# A helical minibinder against glycine cleavage system H protein

The starting design is a 71-residue helical minibinder that rests its third and fourth helices against the glycine cleavage system H protein of Porphyromonas gingivalis. Every structure and every effect on binding here is a computed prediction, not a measurement.

Target sequence: MKTPAELKYSKDHEWARQEGDVVFIGITDYAQGELGEIVYVDVTTEGETLEADEVFGSIEAVKTVSDLMMPIAGEVLEVNPDLEEQPELVNSDPYGAGWIIKVKAANAADFDNLLSAAEYEKLIAQ

Starting binder sequence: GFEAEFEEQLALFEDPAQREALREMYEIARAHGASRKIQKILFGFMRAWLRNPSLDRDELVAFFREHVARQ

This is the structural model for those sequences.
Amino acid sequence: MKTPAELKYSKDHEWARQEGDVVFIGITDYAQGELGEIVYVDVTTEGETLEADEVFGSIEAVKTVSDLMMPIAGEVLEVNPDLEEQPELVNSDPYGAGWIIKVKAANAADFDNLLSAAEYEKLIAQ
Amino acid sequence: GFEAEFEEQLALFEDPAQREALREMYEIARAHGASRKIQKILFGFMRAWLRNPSLDRDELVAFFREHVARQ
Repeated sequence: MKTPAELKYSKDHEWARQEGDVVFIGITDYAQGELGEIVYVDVTTEGETLEADEVFGSIEAVKTVSDLMMPIAGEVLEVNPDLEEQPELVNSDPYGAGWIIKVKAANAADFDNLLSAAEYEKLIAQ
Repeated sequence: GFEAEFEEQLALFEDPAQREALREMYEIARAHGASRKIQKILFGFMRAWLRNPSLDRDELVAFFREHVARQ
């Protein structure tokens, strides 16, 4: 199970990677393993501005459906277009090609308040 | 269209029991209007089964029916 040290994390198992003015969001390797085979990623919030902890979409696995939660407030700039035809990228490459949304953070400092990899590892160890 | 795309994906399966179950799922999708989302969920199930052949046939059909019913 991978938890890259350079990323930030939420209690709802989303990861965040800051790249200039945007933040990429996806689900962790832990979360994709718990969900199993992902068949559809349902995000209809592109272009909307959402609050932290607000639902931005859902992820549908064979056996279950899970909500996707905003780790920080911001505008959903783009949904990963590759997930339309290859939702399994979330299983196979959760931190890379399996990214889900790009966000313009409402407050750039919010990223720094997310969980570190060490804090997230402690959370999922419970 | 949907039928041609489904048949193309179905060609990747050789097991008659898998093919029969997938045709059942296709008919479930058609009976519920075969929206773009339902079509993609079906293709997602098909790809998941190719990646994990140990998934149970009857459970997959039942889970797909539940996914469609939620739409």

Binder helix 3 lays I41 against target Y40, F45 against target V39 and V62, and A48 against target E37. Basic side chains flank this nonpolar stretch. Binder K37 forms salt bridges with target D42 and E60, binder K40 lies along target Y40 and E84, and binder R47 and R51 both pair with target E88.

From helix 4, binder L60 and F63 close around target V62, while binder H67 hydrogen-bonds to target E60 and the nearby backbone. Each step modifies the baseline, meaning the best design so far, and its substitutions carry forward only if the result ranks higher.

## Helix 3 along target V39 and Y40

Step 1 is F45Y. Taken on its own, this substitution is predicted to favor binding, and it enters the baseline. The ring still rests on target V39 and V62, and its new hydroxyl hydrogen-bonds to the backbone of V62. Binder H67 gives up its bonds to the backbone of target A61 and V62, so the gain involves a trade. Tyrosine probably suits this spot because it can cover the valines and satisfy a polar backbone group at once.

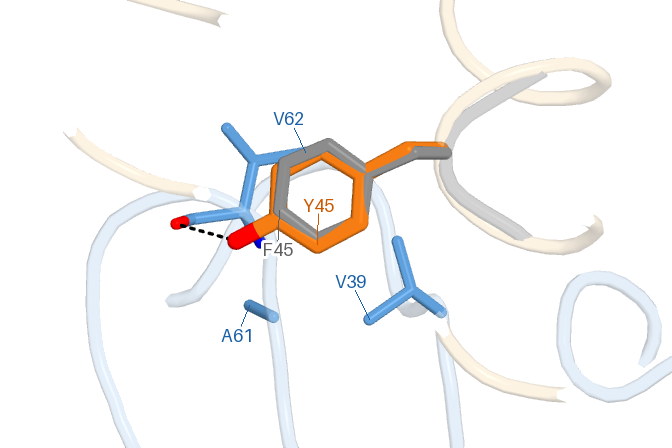
Binder F45Y beside target V39, A61 and V62, with the old side chain in gray, the new one in orange and target residues in blue. Dashes in these pictures mark polar contacts in a single prediction; a bond that most other predictions lack is treated as absent in the text.

Step 2 pairs K37N with R47K. Here's the takeaway: predicted binding deteriorates sharply. Binder N37 hydrogen-bonds to target Y40, but the short, neutral amide loses lysine's salt bridges to target D42 and E60. Binder K47 keeps arginine's links to target E88 and the E85 backbone. On helix 4, binder L60 leaves target V62 and binder H67 leaves target E60. The lost charge pairing is a plausible cause, although the step does not separate the two substitutions.

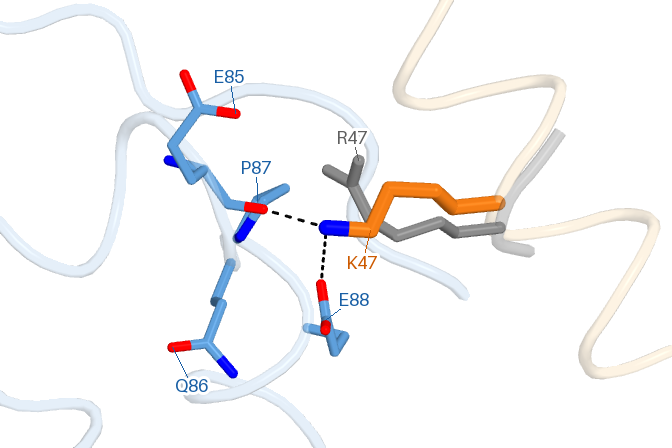
Binder R47K beside target E85, Q86, P87 and E88.

Step 3 is I41T. The way I see the prediction, this is a large loss for binding. Isoleucine sits against the ring of target Y40, whereas threonine only grazes target V39, Y40 and E60. The smaller, more polar side chain likely leaves the aromatic surface poorly covered.

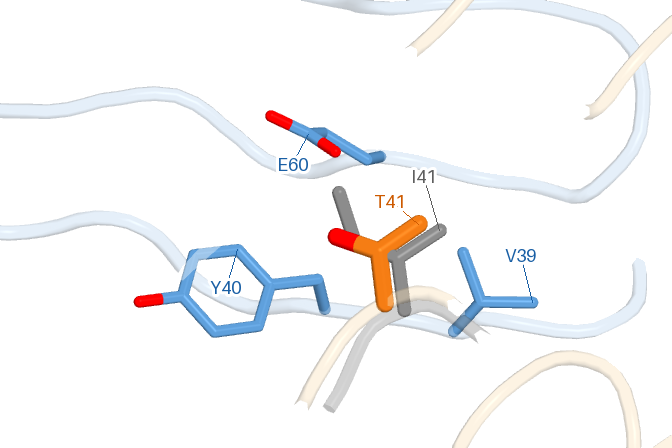
Binder I41T with target V39, Y40 and E60.

Step 4 combines G44Q and Y45M. Taken together, they are predicted to disfavor binding strongly. Binder G44 hardly reaches target V39, while glutamine presses against V39 and P87. Methionine at binder position 45 only brushes target V39 and V62 and cannot make tyrosine's hydrogen bond. The binder also shifts on the target, shedding contacts with target D42, E84 and E85. Crowding at one position, loss of the ring at the other, or both could be responsible.

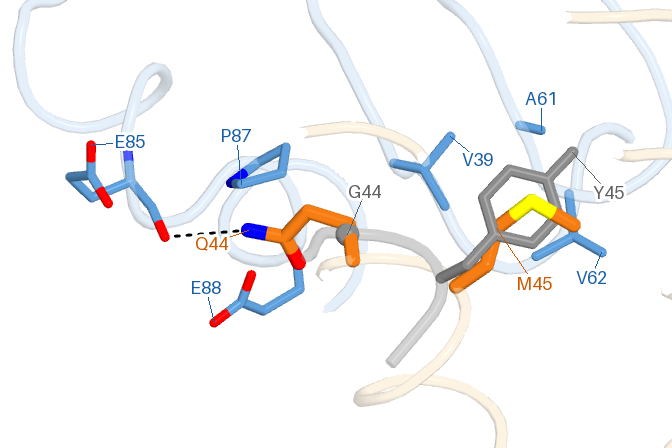
Binder G44Q and Y45M among target V39, A61, V62, E85, P87 and E88.

Step 5 is G44F. The takeaway is that predicted binding falls steeply. With a phenyl ring where glycine sat near target V39, the binder has no reliable placement, so there are no new contacts to read. I infer that the helix passes too close to the target here to admit a large side chain.

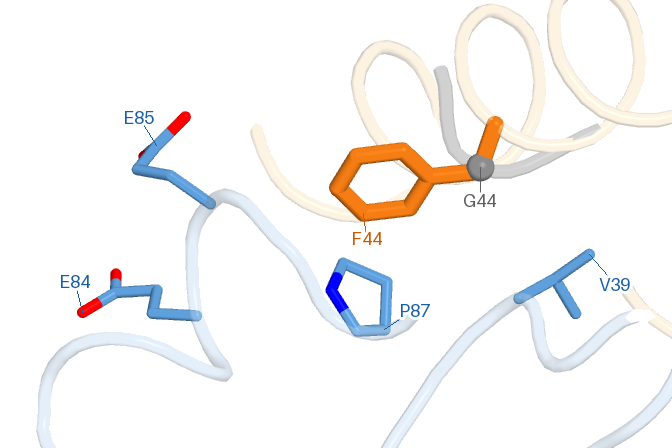
Binder G44F near target V39, E84, E85 and P87.

Step 6 is K40V. I read it as a large loss for modelled binding. In the baseline, lysine lies along target Y40 and E84 and forms a salt bridge with target E85. Valine retains only the Y40 contact, and the salt bridges from binder K37 to target E60 and from binder R51 to target E88 also disappear. Valine branches close to the backbone and suits helices poorly, so the cost may reflect a disturbed helix as well as lost reach or charge.

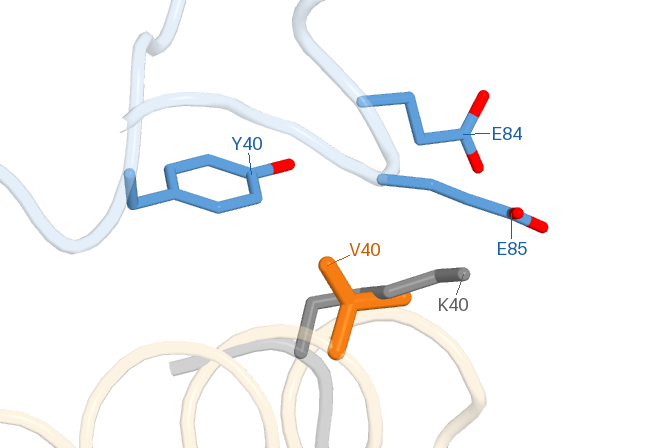
Binder K40V beside target Y40, E84 and E85.

## The rim at target V65 and the ring of target Y40

Step 7 is R70Q, on helix 4. On its own, it appears binding-neutral in the prediction, and the baseline keeps arginine. Binder R70 only skims target V65 in this baseline, and glutamine makes no lasting contact. A position so loosely engaged probably has little to lose.

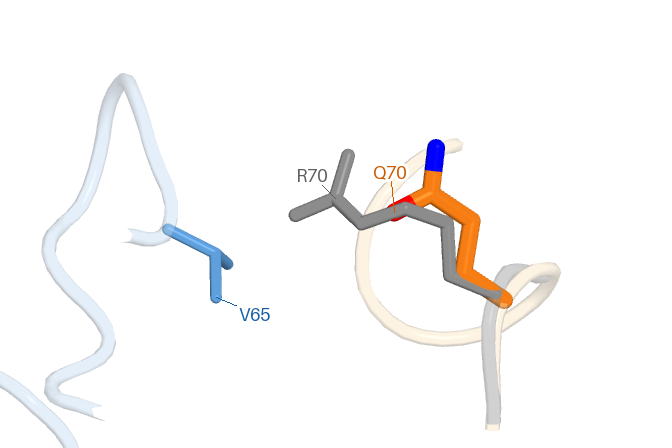
Binder R70Q near target V65.

Step 8 is I41L, on helix 3. Here's the takeaway: predicted binding improves, and leucine joins Y45 in the baseline. Both isomers rest on target Y40, and the only added contact is farther along, between binder N52 and target E37. The contacts at the substituted position do not explain the gain. Leucine may fit the ring better, or its stronger preference for helices may steady the binding face.

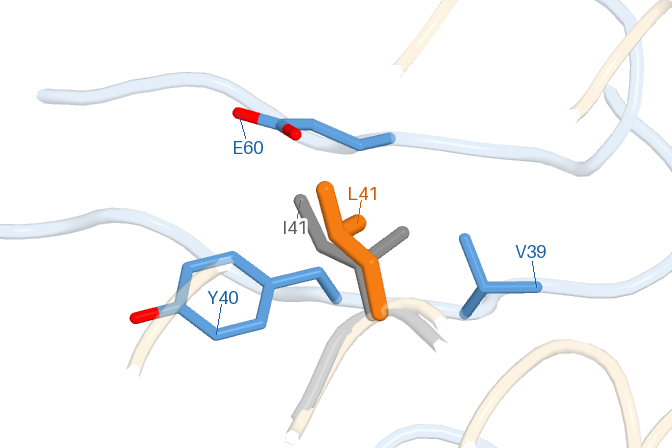
Binder I41L with target V39, Y40 and E60.

## Around target E37, V39 and V62

Step 9 is R51K, toward the end of helix 3. As I see it, this is a loss for predicted binding. Arginine forms salt bridges with both target E37 and E88, while lysine holds only E37. Binder N52 and L60 also lose touch with target E37 and V62, respectively. Arginine's longer reach and broad guanidinium group seem better able to span the gap between the acids.

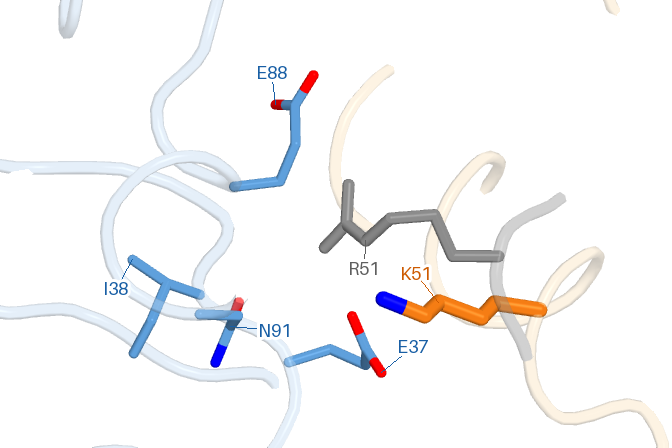
Binder R51K among target E37, I38, E88 and N91.

Step 10 combines G44S on helix 3 with L55I in the following loop. As a pair, they are predicted to disfavor binding heavily. Locally, both add contact where there was almost none: serine touches target V39 and hydrogen-bonds to its backbone, and isoleucine reaches target V62. However, binder K37 exchanges its salt bridges to target D42 and E60 for a hydrogen bond to target Y40, and binder K40 leaves that ring while gaining contacts with target E84 and E85. This rearrangement may outweigh the additions, but neither substitution can be blamed alone.

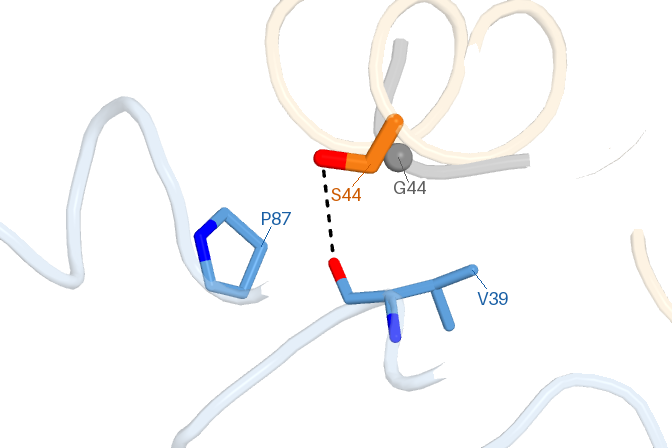
Binder G44S beside target V39 and P87.

Step 11 is F63M, on helix 4. The upshot is that computed binding deteriorates greatly. Phenylalanine covers target V62 and K63, and methionine keeps only V62. A broad, rigid ring probably lies across this target loop better than a flexible chain can.

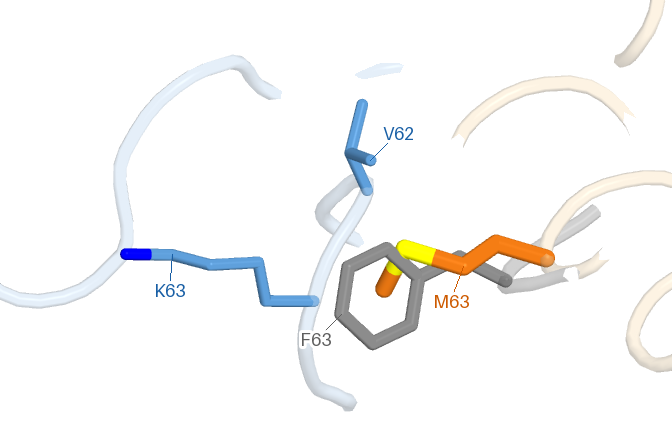
Binder F63M against target V62 and K63.

## The surface around target E60

Step 12 is K37Y, on helix 3. To my eye, the prediction marks a large loss for binding. Lysine rests on target Y40 and pairs with target D42 and E60, whereas the tyrosine variant settles into no trustworthy arrangement. A bulky, neutral ring is likely a poor match for these acids. That reading also fits the K37N variant, which lacks the same charge.

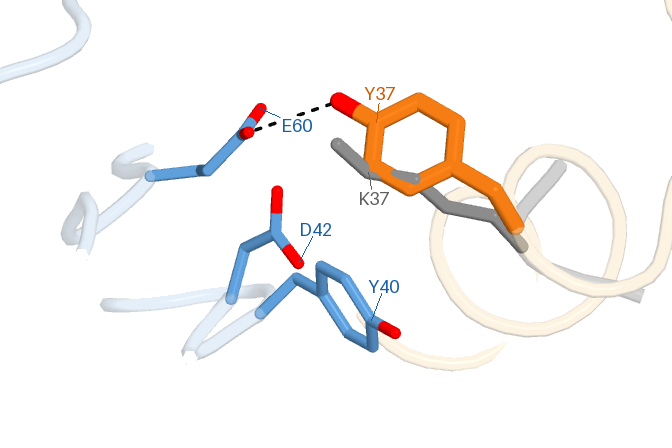
Binder K37Y near target Y40, D42 and E60.

Step 13 is L60A, on helix 4. Taken alone, it is expected to disfavor binding strongly. Leucine touches target V62, but alanine has no stable contact with the target. Binder H67 swaps its hydrogen bond to target E60 for one to the backbone of target A61, and binder N52 leaves target E37. The shorter side chain probably opens the nonpolar enclosure around target V62 and may also loosen the binder's own core.

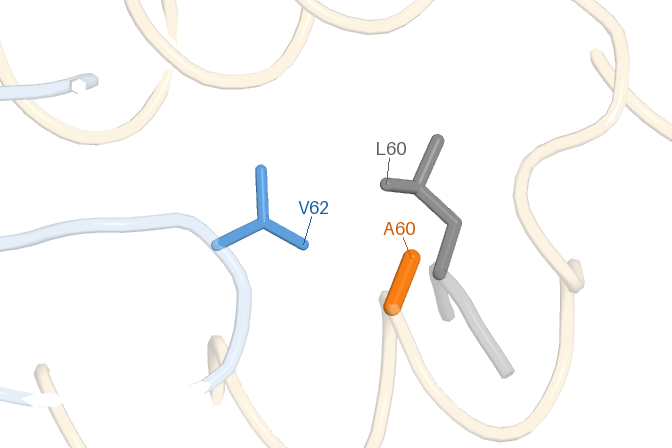
Binder L60A beside target V62.

Step 14 is L41Y, on helix 3. Here's the takeaway: modelled binding drops sharply. Tyrosine keeps the contact with target Y40 and adds packing and a hydrogen bond to target E60. Meanwhile, binder H67 loses its own bond to that glutamate, and binder L60 comes off target V62. The larger ring seems to make its contacts at the expense of helix 4. Together with I41T and I41L, this points to a site for a medium-sized aliphatic residue.

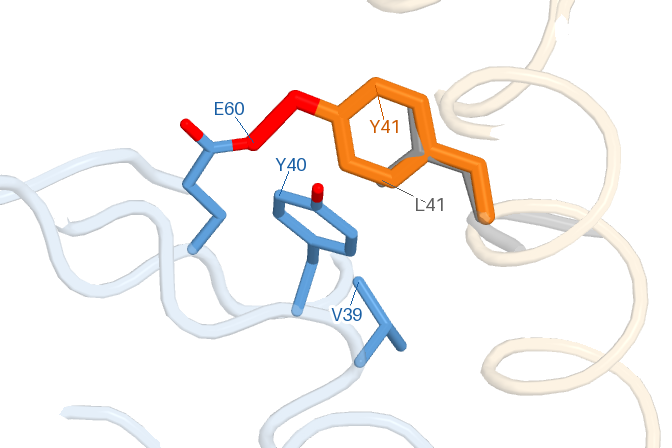
Binder L41Y with target V39, Y40 and E60.

## Helix 3 from target E37 to E84 and E85

Step 15 is A48L. I take it as a large loss for predicted binding. Alanine sits against target E37, and leucine extends to target V39 as well. Binder N52 and L60 lose their contacts with target E37 and V62, and the salt bridge from binder K40 moves from target E85 to E84. The extra bulk may act as a wedge where the surfaces already meet closely.

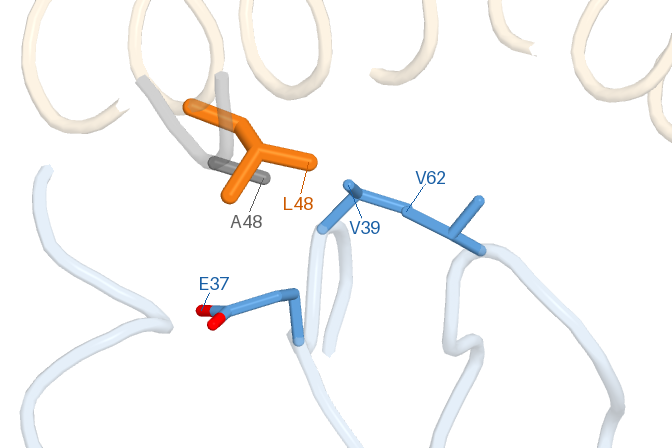
Binder A48L among target E37, V39 and V62.

Step 16 pairs K40A with R47F. Together they appear binding-neutral in the prediction, so neither is kept. Alanine still touches target Y40 but loses target E84 and E85. Phenylalanine gives up arginine's salt bridge to target E88 and its hydrogen bond to the target E85 backbone, finding no steady partner. The contacts do not explain why this costs so little. Unless the substitutions offset each other, neither charge is essential, which suggests that charge loss alone does not account for K40V.

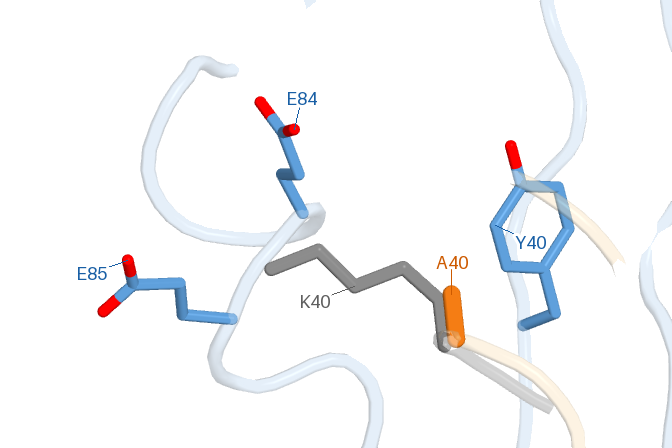
Binder K40A beside target Y40, E84 and E85.

Step 17 is G44N. The takeaway here is that predicted binding becomes much weaker. Unlike glycine, asparagine lies against target V39 and P87 and hydrogen-bonds to the V39 backbone. Binder K40 gains a salt bridge to target E84 but comes away from target Y40, as it does in the variant containing G44S. Even a modest side chain here seems to disturb the seating of the helix.

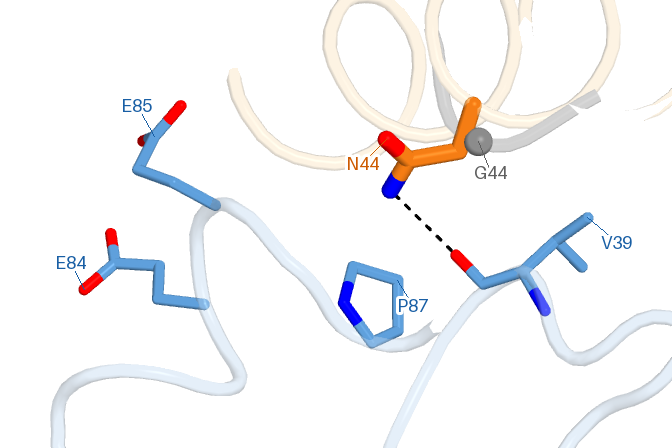
Binder G44N near target V39, E84, E85 and P87.

Step 18 combines L22V on helix 2 with K40R on helix 3. The way I see it, the pair is a gain for predicted binding, and both enter the baseline. Binder position 22 has no sustained target contact before or after. Arginine repeats lysine's pattern, lying along target Y40 and E84 and pairing with target E85, so the contacts offer no clear explanation. A better fit of the guanidinium group and altered packing within the binder are both possible, and the credit cannot be divided.

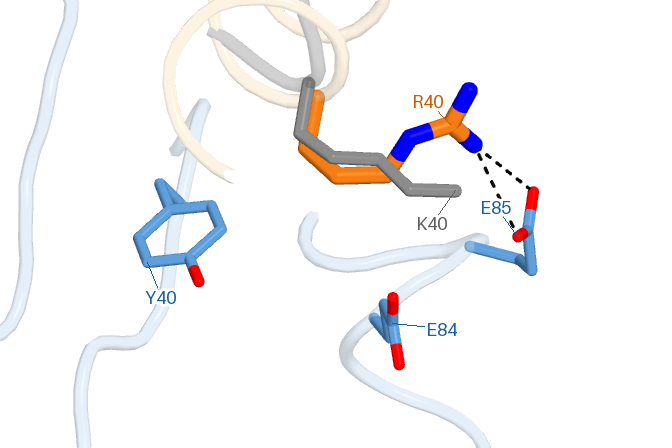
Binder K40R beside target Y40, E84 and E85.

## The whole interface

The best design carries L22V, K40R, I41L and F45Y. Its predicted binding is far better than that of the starting design, and its interface is modelled with confidence.

Final binder sequence: GFEAEFEEQLALFEDPAQREAVREMYEIARAHGASRKIQRLLFGYMRAWLRNPSLDRDELVAFFREHVARQ

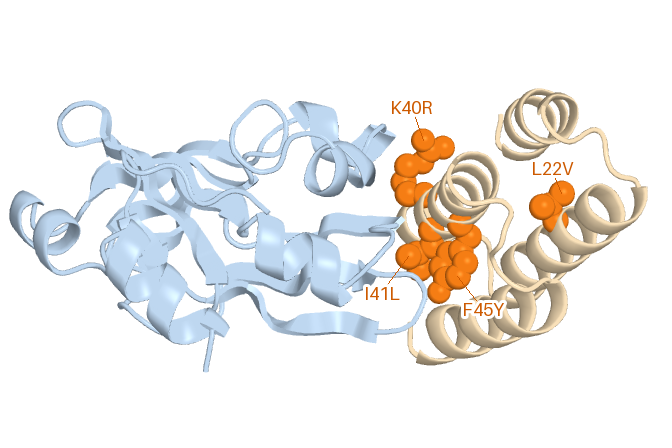
The final complex, with the target in pale blue, the binder in pale orange and the side chains that differ from the start as orange spheres.

Against this target, the predictions favor a closely fitted nonpolar center. On binder helix 3, that means leucine at 41 against target Y40, and tyrosine at 45 to cover target V39 and V62 while bonding to the backbone. On helix 4, it means leucine at 60 and an aromatic ring at 63 around target V62. Where helix 3 runs close to the target, they favor the small residues G44 and A48.

Around that center, the predictions favor long, positively charged side chains: binder K37 for target D42 and E60, and binder R51 between target E37 and E88. Arginine at binder position 40 fits beside target E84 and E85, though its benefit is seen only together with L22V. Binder position 70, and possibly 47, looks more tolerant.

The predictions argue against removing the charge at binder position 37, placing valine at 40, shrinking the nonpolar anchors, or adding bulk at 41, 44 or 48. At those three tight positions, larger side chains can gain contacts and still lower predicted binding, so each new contact has to be weighed against what it displaces.